The target is a glutaredoxin domain-containing protein from Rhodospirillales, and the binder is a nanobody.

Target sequence: MLVELYARKDCVFCGKVRAWFARHQIPYIEHTVSGVDDFARMQERLPGARSIPQVVIDDHLIGGLDTLLRYEGPLLERLKGPTPPLDAAPAASPSS

Starting nanobody: QVQLVESGGGSVQAGGSLRLSCAASGKTSLVSIMGWFRQAPGKEREGVAALRKFIGFTYYADSVKGRFTVSLDNAKNTVYLQMNSLKPEDTALYYCAAFSNGDGGWYDPDLVDYWGQGTQVTVSA

Predicted complex (target, then binder):
């Protein structure tokens, strides 16, 4: 799945989203949003977005930090399975 | 630009069923939530049911839980509202709604980015 983040480097909420992706080992592409022109370009794709961070997965708008945390369980389920690659990453099972 | 077209409204006696459809067209790929609002004469528009497209999570107003079911056909970009055990209090103009914002409440009409034209549902006692 393609995961995208619209963010600014010195934004606290953006930092929390990056930490969430790192904690769950989710790779993503970051789009820098610095200033009014970058924000307007983001809104051309995401016309309902009012703030940063914004998360998009496979062209599905997820939302910002609060939405990411609120729906963490279902989101992780979609991101980790049931995909053609197994959900069982190499570090998943101590009994194997 | 997203266009929403509702269908399936009509008149039915109390206890009956109706199924509403809402076909979405245009730039639908980044619509995050689709759902249904209703407005009875002299009342404010209220959220009825909604669905998050990516995870399939559903929301319902308390007044319709257990009677109404929202669902989505992703291939057709069409959301449905199955309305069972209809009551006269369900009489209203039903609007399809689409959100291009993933945050905020599914029930808030001020956060809706696109509205359909509405389809009338009338439930006789």
């Amino acid at each position: 799945m393609l995961v995208e983040l619209y963010a600014r480097k010195d934004c606290v909420f953006c930092g929390k989203v990056r930490a969430w992706f790192a904690r769950h080992q989710i790779p993503y592409i970051e789009h820098t949003v610095s200033g009014v022109d970058d924000f307007a370009r983001m809104q051309e794709r995401l016309p309902g977005a009012r703030s940063i961070p914004q998360v998009v997965i496979d062209d599905h708008l997820i939302g910002g930090l609060d939405t990411l945390l609120r729906y963490e369980g279902p989101l992780l389920e979609r991101l980790k399975g049931p995909t053609p690659p197994l959900d069982a990453a190499p570090a998943a099972s101590p009994s194997s | 630009q997203v266009q929403l077209v509702e269908s399936g409204g009509g008149s039915v006696q109390a206890g009956g069923s109706l199924r509403l459809s809402c076909a979405a067209s245009g730039k639908t790929s980044l619509v995050s939530i689709m759902g249904w609002f209703r407005q009875a004469p002299g009342k404010e528009r209220e959220g009825v049911a909604a669905l998050r497209k990516f995870i399939g999570f559903t929301y319902y107003a308390d007044s319709v839980k257990g009677r109404f079911t929202v669902s989505l056909d992703n291939a057709k970009n069409t959301v449905y509202l199955q309305m069972n055990s209809l009551k006269p209090e369900d009489t209203a103009l039903y609007y399809c709604a689409a959100f291009s914002n993933g945050d905020g409440g599914w029930y808030d009409p001020d956060l809706v980015d696109y509205w359909g034209q509405g389809t009338q549902v009338t439930v006789s006692a």

The site spans a target strand at His60 to Gly63, a loop at Leu46 to Arg50, and a helical surface including Thr67, Tyr71 and Leu75. Numbering is sequential along each chain, with no antibody scheme. All structures and binding outcomes here are computed predictions, not measurements. Each mutant carries replacements in the binder and is compared with the parent, the best design so far.

## Mutant 1: S32A, F57Y, S100G

Ser32 in CDR1 grazes target Leu61, Phe57 in CDR2 lies against target Tyr71, and Ser100 in CDR3 skims target Pro47, Gly48 and Leu61. The result is a predicted gain, and this mutant becomes the parent.

Ala32 settles against Leu61, Tyr57 keeps the Tyr71 contact, and Gly100 stays peripheral. Binder Ser29 gains hydrogen bonds to target Asp59. A methyl plausibly suits leucine better than a hydroxyl does, though no replacement is tested alone.

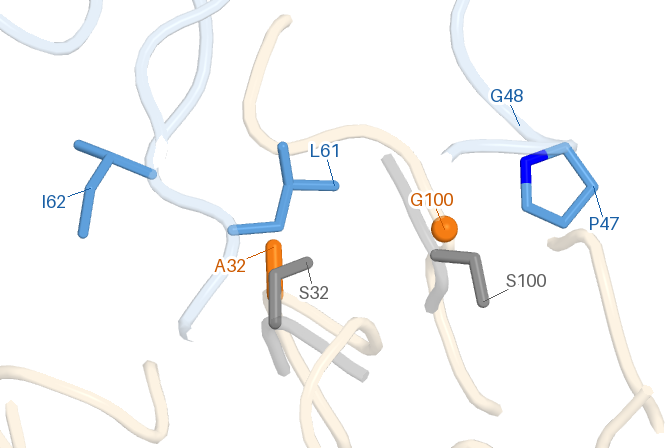
S100G and S32A near target Pro47, Gly48 and Leu61, with old side chains gray, new ones orange and target residues blue. Throughout, dashed lines are the polar contacts of just the one model drawn; the text counts only contacts that most of the models share.

## Mutant 2: L30G, G104V

Leu30 in CDR1 rests on target Arg45 and Asp59, while Gly104 in CDR3 has no lasting contact. The mutant ranks higher, and both replacements carry forward.

Gly30 only brushes the target, and Val104 makes no steady contact. Binder Arg52 and Gly100 gain hydrogen bonds to target Tyr71 and Ala49, respectively, while Ser29 and Asn101 lose theirs to target Asp59 and Gly48. Removing the leucine may let the loops reseat.

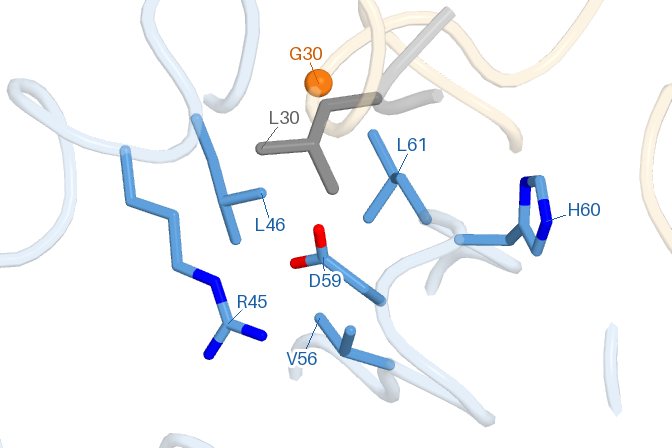
L30G with target Arg45, Leu46, Asp59 and Leu61.

## Mutant 3: A32W, Y57F

Ala32 sits against target Leu61, and Tyr57 against target Tyr71. A large predicted loss follows.

The model cannot place the binder reliably. Since Phe57 was accommodated in the starting design, the likelier cause is tryptophan crowding the space beside Leu61.

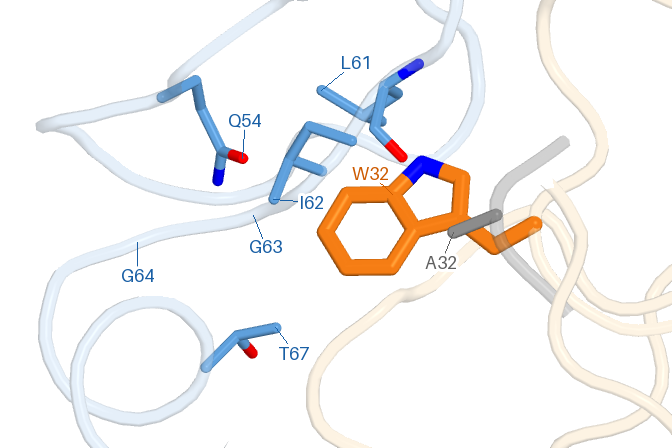
A32W with target Gln54, Leu61 and Ile62.

## Mutant 4: K53V, G100S, G105P

Lys53 in CDR2 grazes target His60, Gly100 shares a backbone hydrogen bond with target Ala49, and Gly105 in CDR3 has no regular partner. The ranking is essentially unchanged, so the parent stays.

Val53 leans on His60, Ser100 bonds to the backbone of target Gly48 instead, and Pro105 finds no partner. Binder Asn101 regains Gly48, but Lys27 and Arg52 lose hydrogen bonds. These exchanges may simply cancel.

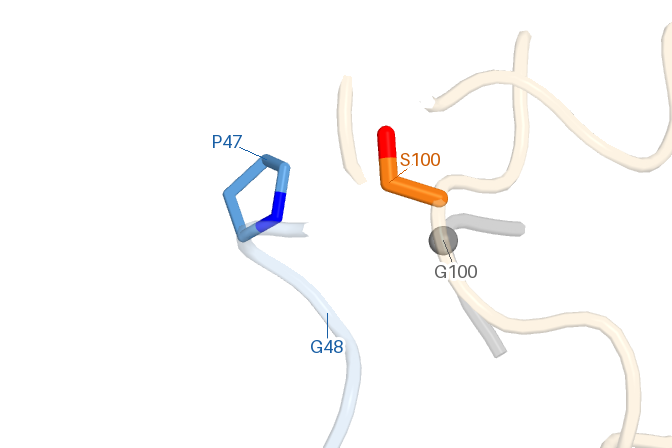
G100S beside target Pro47 and Gly48.

## Mutant 5: S29V, R52E, D103G

Ser29 in CDR1 touches target Asp59 and pairs its backbone with target Leu61. Arg52 in CDR2 lies on target Tyr71 and hydrogen-bonds to it. Asp103 in CDR3 rests on target Gly63, bonding to the Gly64 backbone and to Thr67. This mutant ranks far lower.

Val29 keeps the backbone pairing, but Glu52 loses its hydrogen bond and Gly103 gives up the aspartate's contacts. Binder Gly100 and Gly102 also lose bonds, suggesting that CDR3 has loosened.

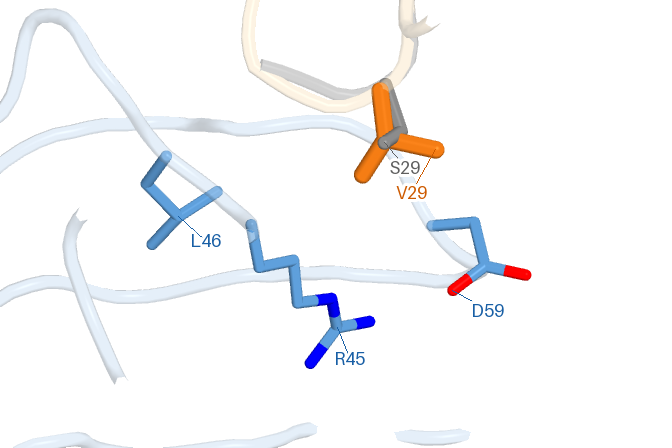
S29V with target Arg45, Leu46 and Asp59.

## Mutant 6: A32Y, I55T, D113M

Ala32 meets target Leu61, Ile55 in CDR2 nestles against target Tyr71, Pro74 and Leu75, and Asp113 in CDR3 skims target Gly48 and Arg50. Predicted binding falls sharply.

No dependable complex emerges. Tyrosine may be too large at position 32, and threonine brings a hydroxyl to a hydrophobic patch; either could be responsible.

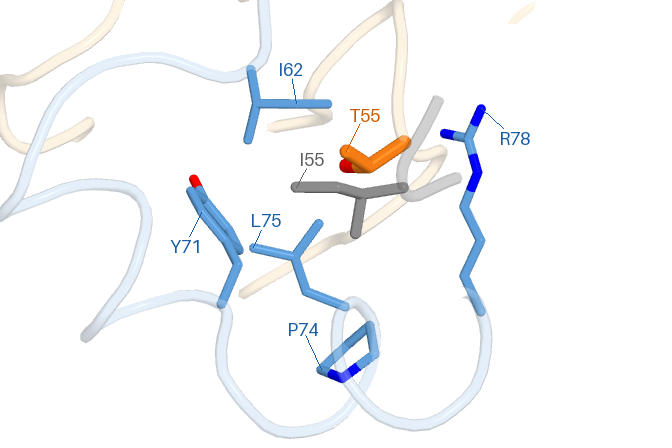
I55T with target Tyr71, Pro74 and Leu75.

## Mutant 7: S29K, R52S

Ser29 lies along target Asp59 and Leu61, and Arg52 bonds to target Tyr71. Together the replacements bring a large predicted loss.

The binder's placement is uncertain, so new contacts cannot be read. Serine probably covers less of Tyr71 than arginine does, and lysine may not fit at position 29 despite the nearby acid.

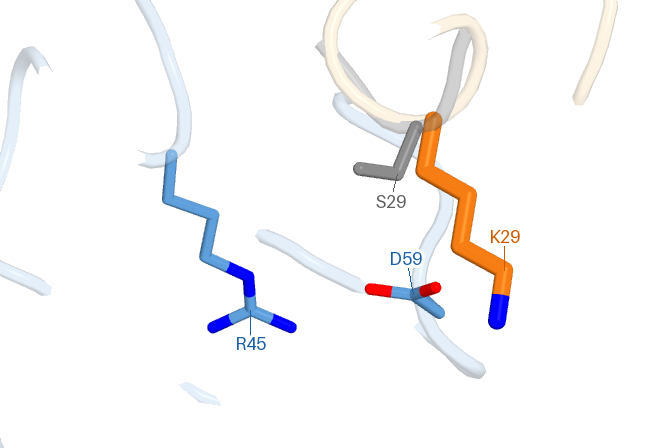
S29K overlaid on the parent's pose, with target Arg45 and Asp59.

## Mutant 8: G100Y, D113E

Gly100 bonds to the backbone of target Ala49, while Asp113 lightly touches target Gly48 and Arg50. The mutant ranks far below the parent.

Tyr100 lies on target Pro47 and Gly48 without that backbone bond, and Glu113 only grazes Arg50. Binder Ala32, Gly102 and Asp103 all lose contacts. The new packing seems to come with a costly shift elsewhere, which cannot be assigned to either replacement.

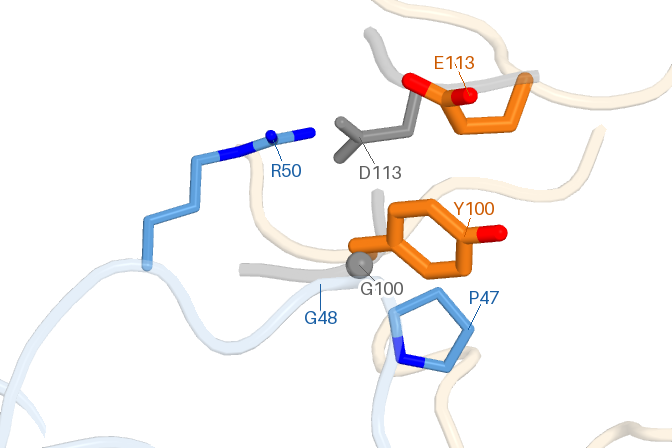
G100Y and D113E with target Pro47, Gly48 and Arg50.

## Mutant 9: S29G, F54I, D103L

Phe54 in CDR2 fills a pocket of target Met1, Ile57, His60, Ile62, Leu75 and Arg78. Ser29 touches target Asp59 and Leu61, and Asp103 bonds to target Gly64 and Thr67. The predicted loss is large.

Gly29 retains only the backbone pairing. Ile54 no longer reaches Met1, Ile57 or Leu75, and Leu103 merely brushes target Asp66. An underfilled pocket and lost hydrogen bonds probably both contribute.

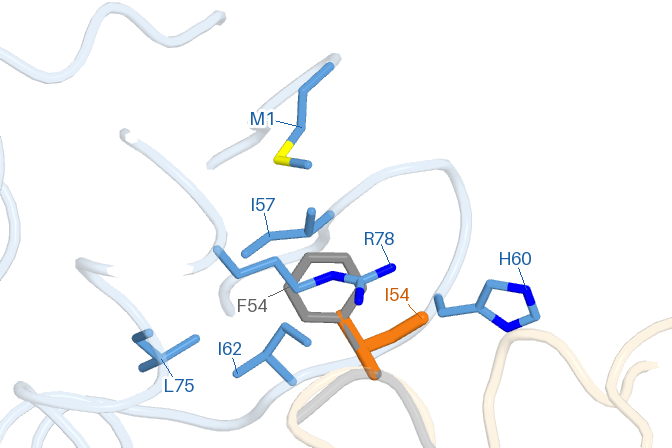
F54I among target Met1, Ile57, His60, Ile62, Leu75 and Arg78.

## Mutant 10: Y57L, Y59H, D113S

In CDR2, Tyr57 rests on target Tyr71 and Tyr59 hydrogen-bonds to it. Asp113 skims target Gly48 and Arg50. This mutant ranks about level with the parent, which is retained.

Leu57 preserves the packing, His59 only grazes Tyr71, and Ser113 has no steady contact. Binder Arg52 switches its hydrogen bond to the backbone of target Ile62. Neither binder tyrosine nor Asp113 appears indispensable here.

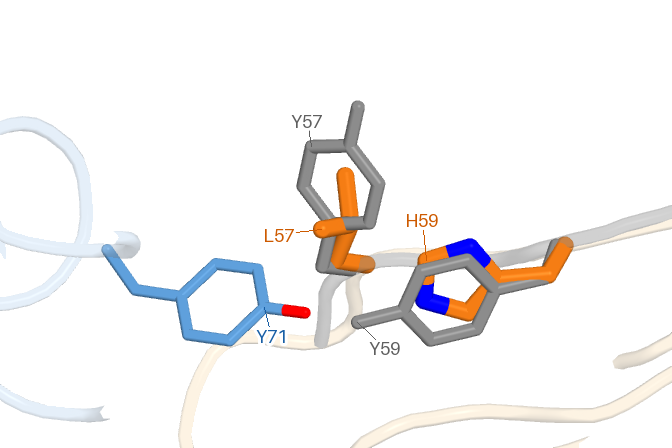
Y57L and Y59H beside target Tyr71.

## Mutant 11: S29V, D103R, D113Q

Ser29 contacts target Asp59 and Leu61, Asp103 bonds to target Gly64 and Thr67, and Asp113 lies near target Arg50. The ranking drops steeply.

The model settles on no trustworthy arrangement. Arginine is a reasonable suspect: it donates hydrogen bonds, whereas aspartate accepts them from the target's backbone.

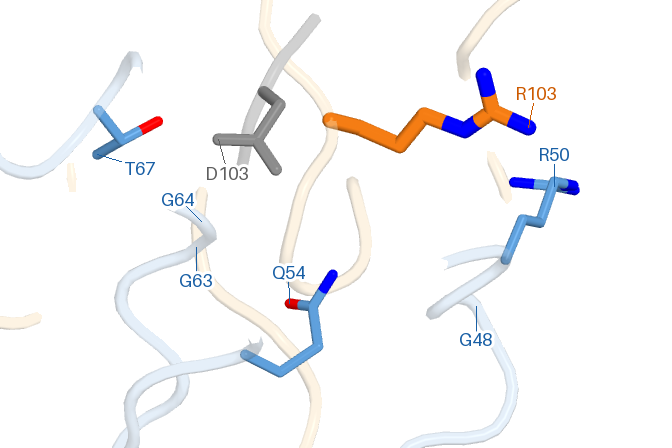
D103R overlaid on the parent's pose, with target Arg50, Gly63, Gly64 and Thr67.

## Mutant 12: K27R, R52K, Y59F

Lys27 in CDR1 bonds to the backbone of target Glu44, while Arg52 and Tyr59 both bond to target Tyr71. These conservative replacements give a predicted loss.

Arg27 keeps its bond, but Lys52 only packs against Tyr71 and Phe59 scarcely reaches it. Mutant 10 also lost those Tyr71 bonds without penalty, so they are not the whole explanation. Its compensating bond from Arg52 to target Ile62 may be the difference.

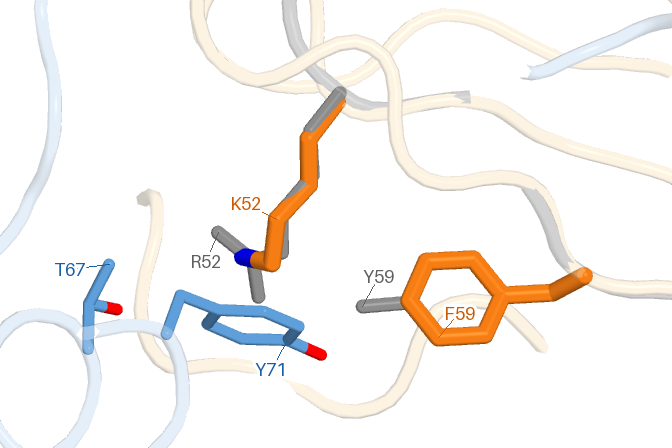
R52K and Y59F with target Thr67 and Tyr71, the parent overlaid on the mutant's pose.

## Mutant 13: V31M, F54W, G100F

Val31 in CDR1 grazes target Leu61, Phe54 occupies the pocket around target Ile57 and Leu75, and Gly100 bonds to target Ala49. Predicted binding holds about steady, and the parent is kept.

Met31 remains peripheral. Trp54 keeps the pocket contacts, reaches target Leu79 and hydrogen-bonds to target Asp58, although binder Ser29 loses its contacts. Phe100 rests on target Pro47 and bonds to the Gly48 backbone. A ring at position 100 can therefore be accommodated, and bulk alone is unlikely to explain mutant 8.

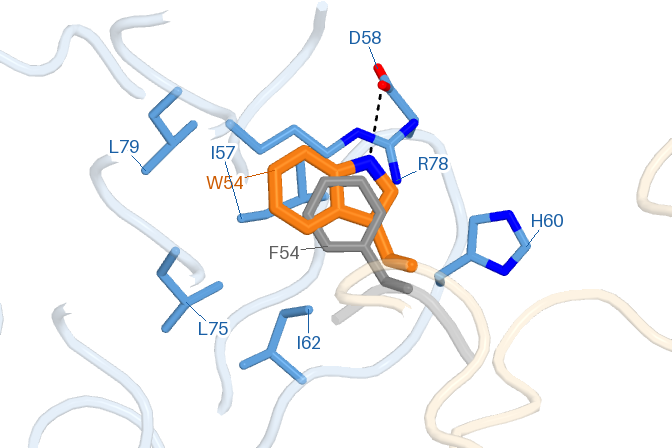
F54W among target Ile57, Asp58, His60, Leu75 and Leu79.

## Mutant 14: A32L, F54V, Y59F

Ala32 touches target Leu61, Phe54 fills its pocket, and Tyr59 bonds to target Tyr71. The combination ranks much lower.

No convincing binding geometry is found. Valine probably underfills the pocket, as isoleucine did, while leucine may crowd position 32.

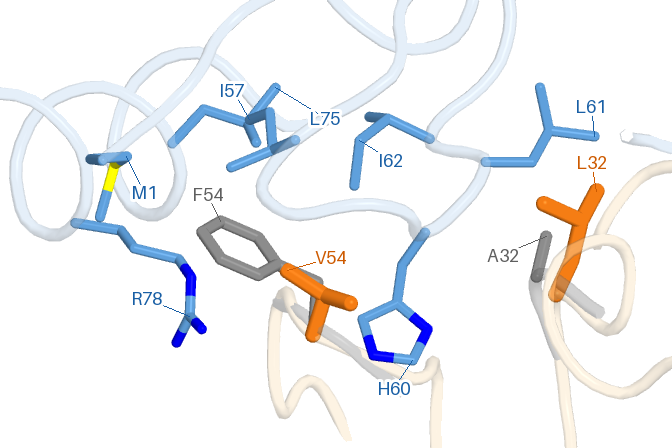
F54V and A32L with target Ile57, His60, Leu61, Ile62 and Leu75.

## Mutant 15: G30I, I55Q, D113Q

Gly30 skims target Arg45, Leu46 and Leu61, Ile55 covers target Tyr71, Pro74 and Leu75, and Asp113 grazes target Arg50. Here the predicted loss is severe.

The modelled complex is unreliable. Glutamine's amide likely suits the hydrophobic patch at position 55 poorly, and branching at position 30 may constrain CDR1.

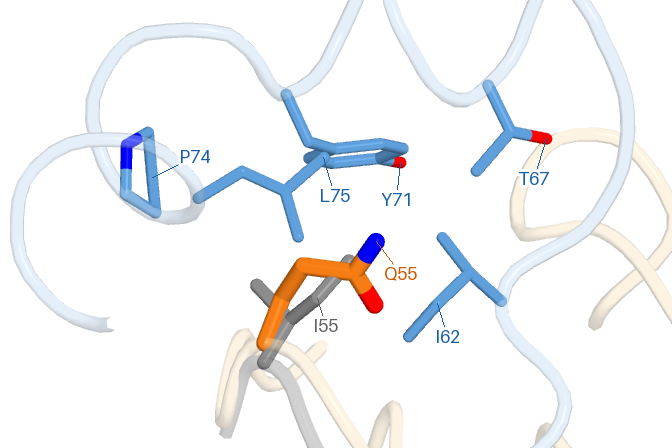
I55Q overlaid on the parent's pose, with target Tyr71, Pro74 and Leu75.

## Mutant 16: I55N, Y59L, D103Y

Ile55 and Tyr59 both meet target Tyr71, while Asp103 bonds to target Gly64 and Thr67. The mutant falls far down the ranking.

Its position on the target is unresolved. A polar residue at position 55 and removal of the carboxylate at 103 both echo earlier losses, but their effects cannot be separated.

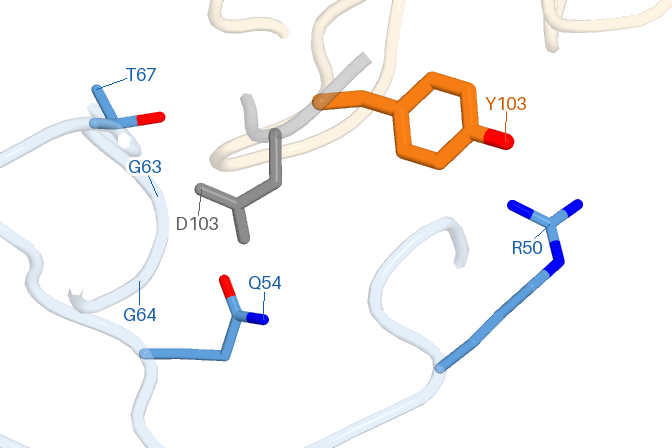
D103Y overlaid on the parent's pose, with target Gly63, Gly64 and Thr67.

## Mutant 17: N101D, G105Y, L111D

Within CDR3, Asn101 brushes target Gly48, Arg50 and Leu61, while Gly105 and Leu111 have no lasting contacts. A predicted gain makes this mutant the parent.

Asp101 touches the target only lightly, and Tyr105 and Asp111 make no steady contact. Binder Asp103 now bonds to the backbones of target Gly64, Asp66 and Thr67, despite Asp66's like charge. Binder Asp113 forms a salt bridge with Arg50, while Arg52 loses its bond to target Tyr71. Added negative charge near Arg50 or a reshaped loop may help; direct contacts of the new residues explain little.

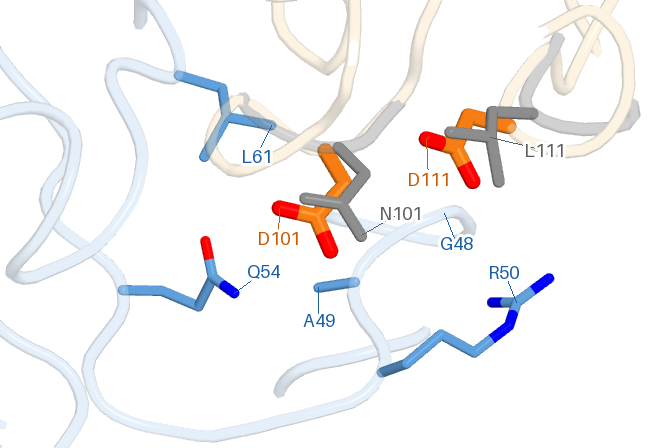
N101D and L111D with target Gly48, Ala49, Arg50, Gln54 and Leu61.

## Mutant 18: D101R, D103A, D113V

Asp101 skims target Arg50 and its surroundings, Asp103 bonds to target Gly64, Asp66 and Thr67, and Asp113 pairs with Arg50. This mutant ranks far lower.

The model offers no credible placement. Alanine and valine cannot reproduce the carboxylate interactions, and Arg101 may repel Arg50.

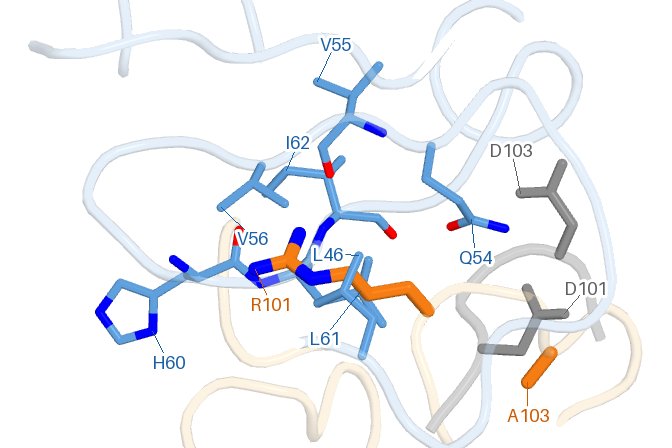
D103A and D101R overlaid on the parent's pose, with target Leu46, Gln54, Leu61 and Ile62.

## The overall best design

Mutant 17 is the best design and ranks far above the start, with a confidently predicted interface. It carries L30G, S32A, F57Y, S100G, N101D, G104V, G105Y and L111D.

Final sequence: QVQLVESGGGSVQAGGSLRLSCAASGKTSGVAIMGWFRQAPGKEREGVAALRKFIGYTYYADSVKGRFTVSLDNAKNTVYLQMNSLKPEDTALYYCAAFGDGDVYWYDPDDVDYWGQGTQVTVSA

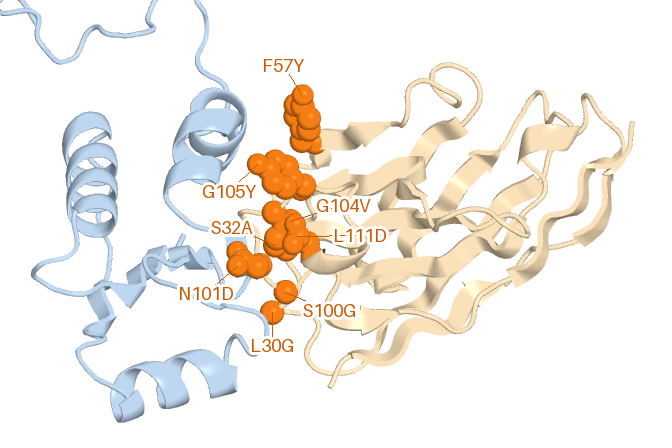
The final complex, with the target pale blue, the binder pale orange and side chains that differ from the start as orange spheres.

## What this target wants

Every mutant combines replacements, so these preferences are inferred from patterns. The predictions favor a large aromatic residue, phenylalanine or tryptophan, at binder position 54, filling the pocket around target Ile57, His60, Ile62 and Leu75. Beside it, they favor hydrophobic Ile55 against target Tyr71, Pro74 and Leu75. Arg52 is preferred next to Tyr71, while binder positions 57 and 59 allow some variation.

In CDR3, the predictions favor Asp103 bonding to the target around Gly64 and Thr67, since every mutant lacking it ranks far lower. Acidic Asp101 and Asp113 suit the neighborhood of target Arg50, though the evidence is weaker. In CDR1, they favor small residues, Ser29, Gly30 and Ala32, along target Asp59 and Leu61.

The changes to avoid, by these predictions, are bulk at binder position 32, smaller aliphatic residues at 54, polar residues at 55, and loss of Arg52 or Asp103.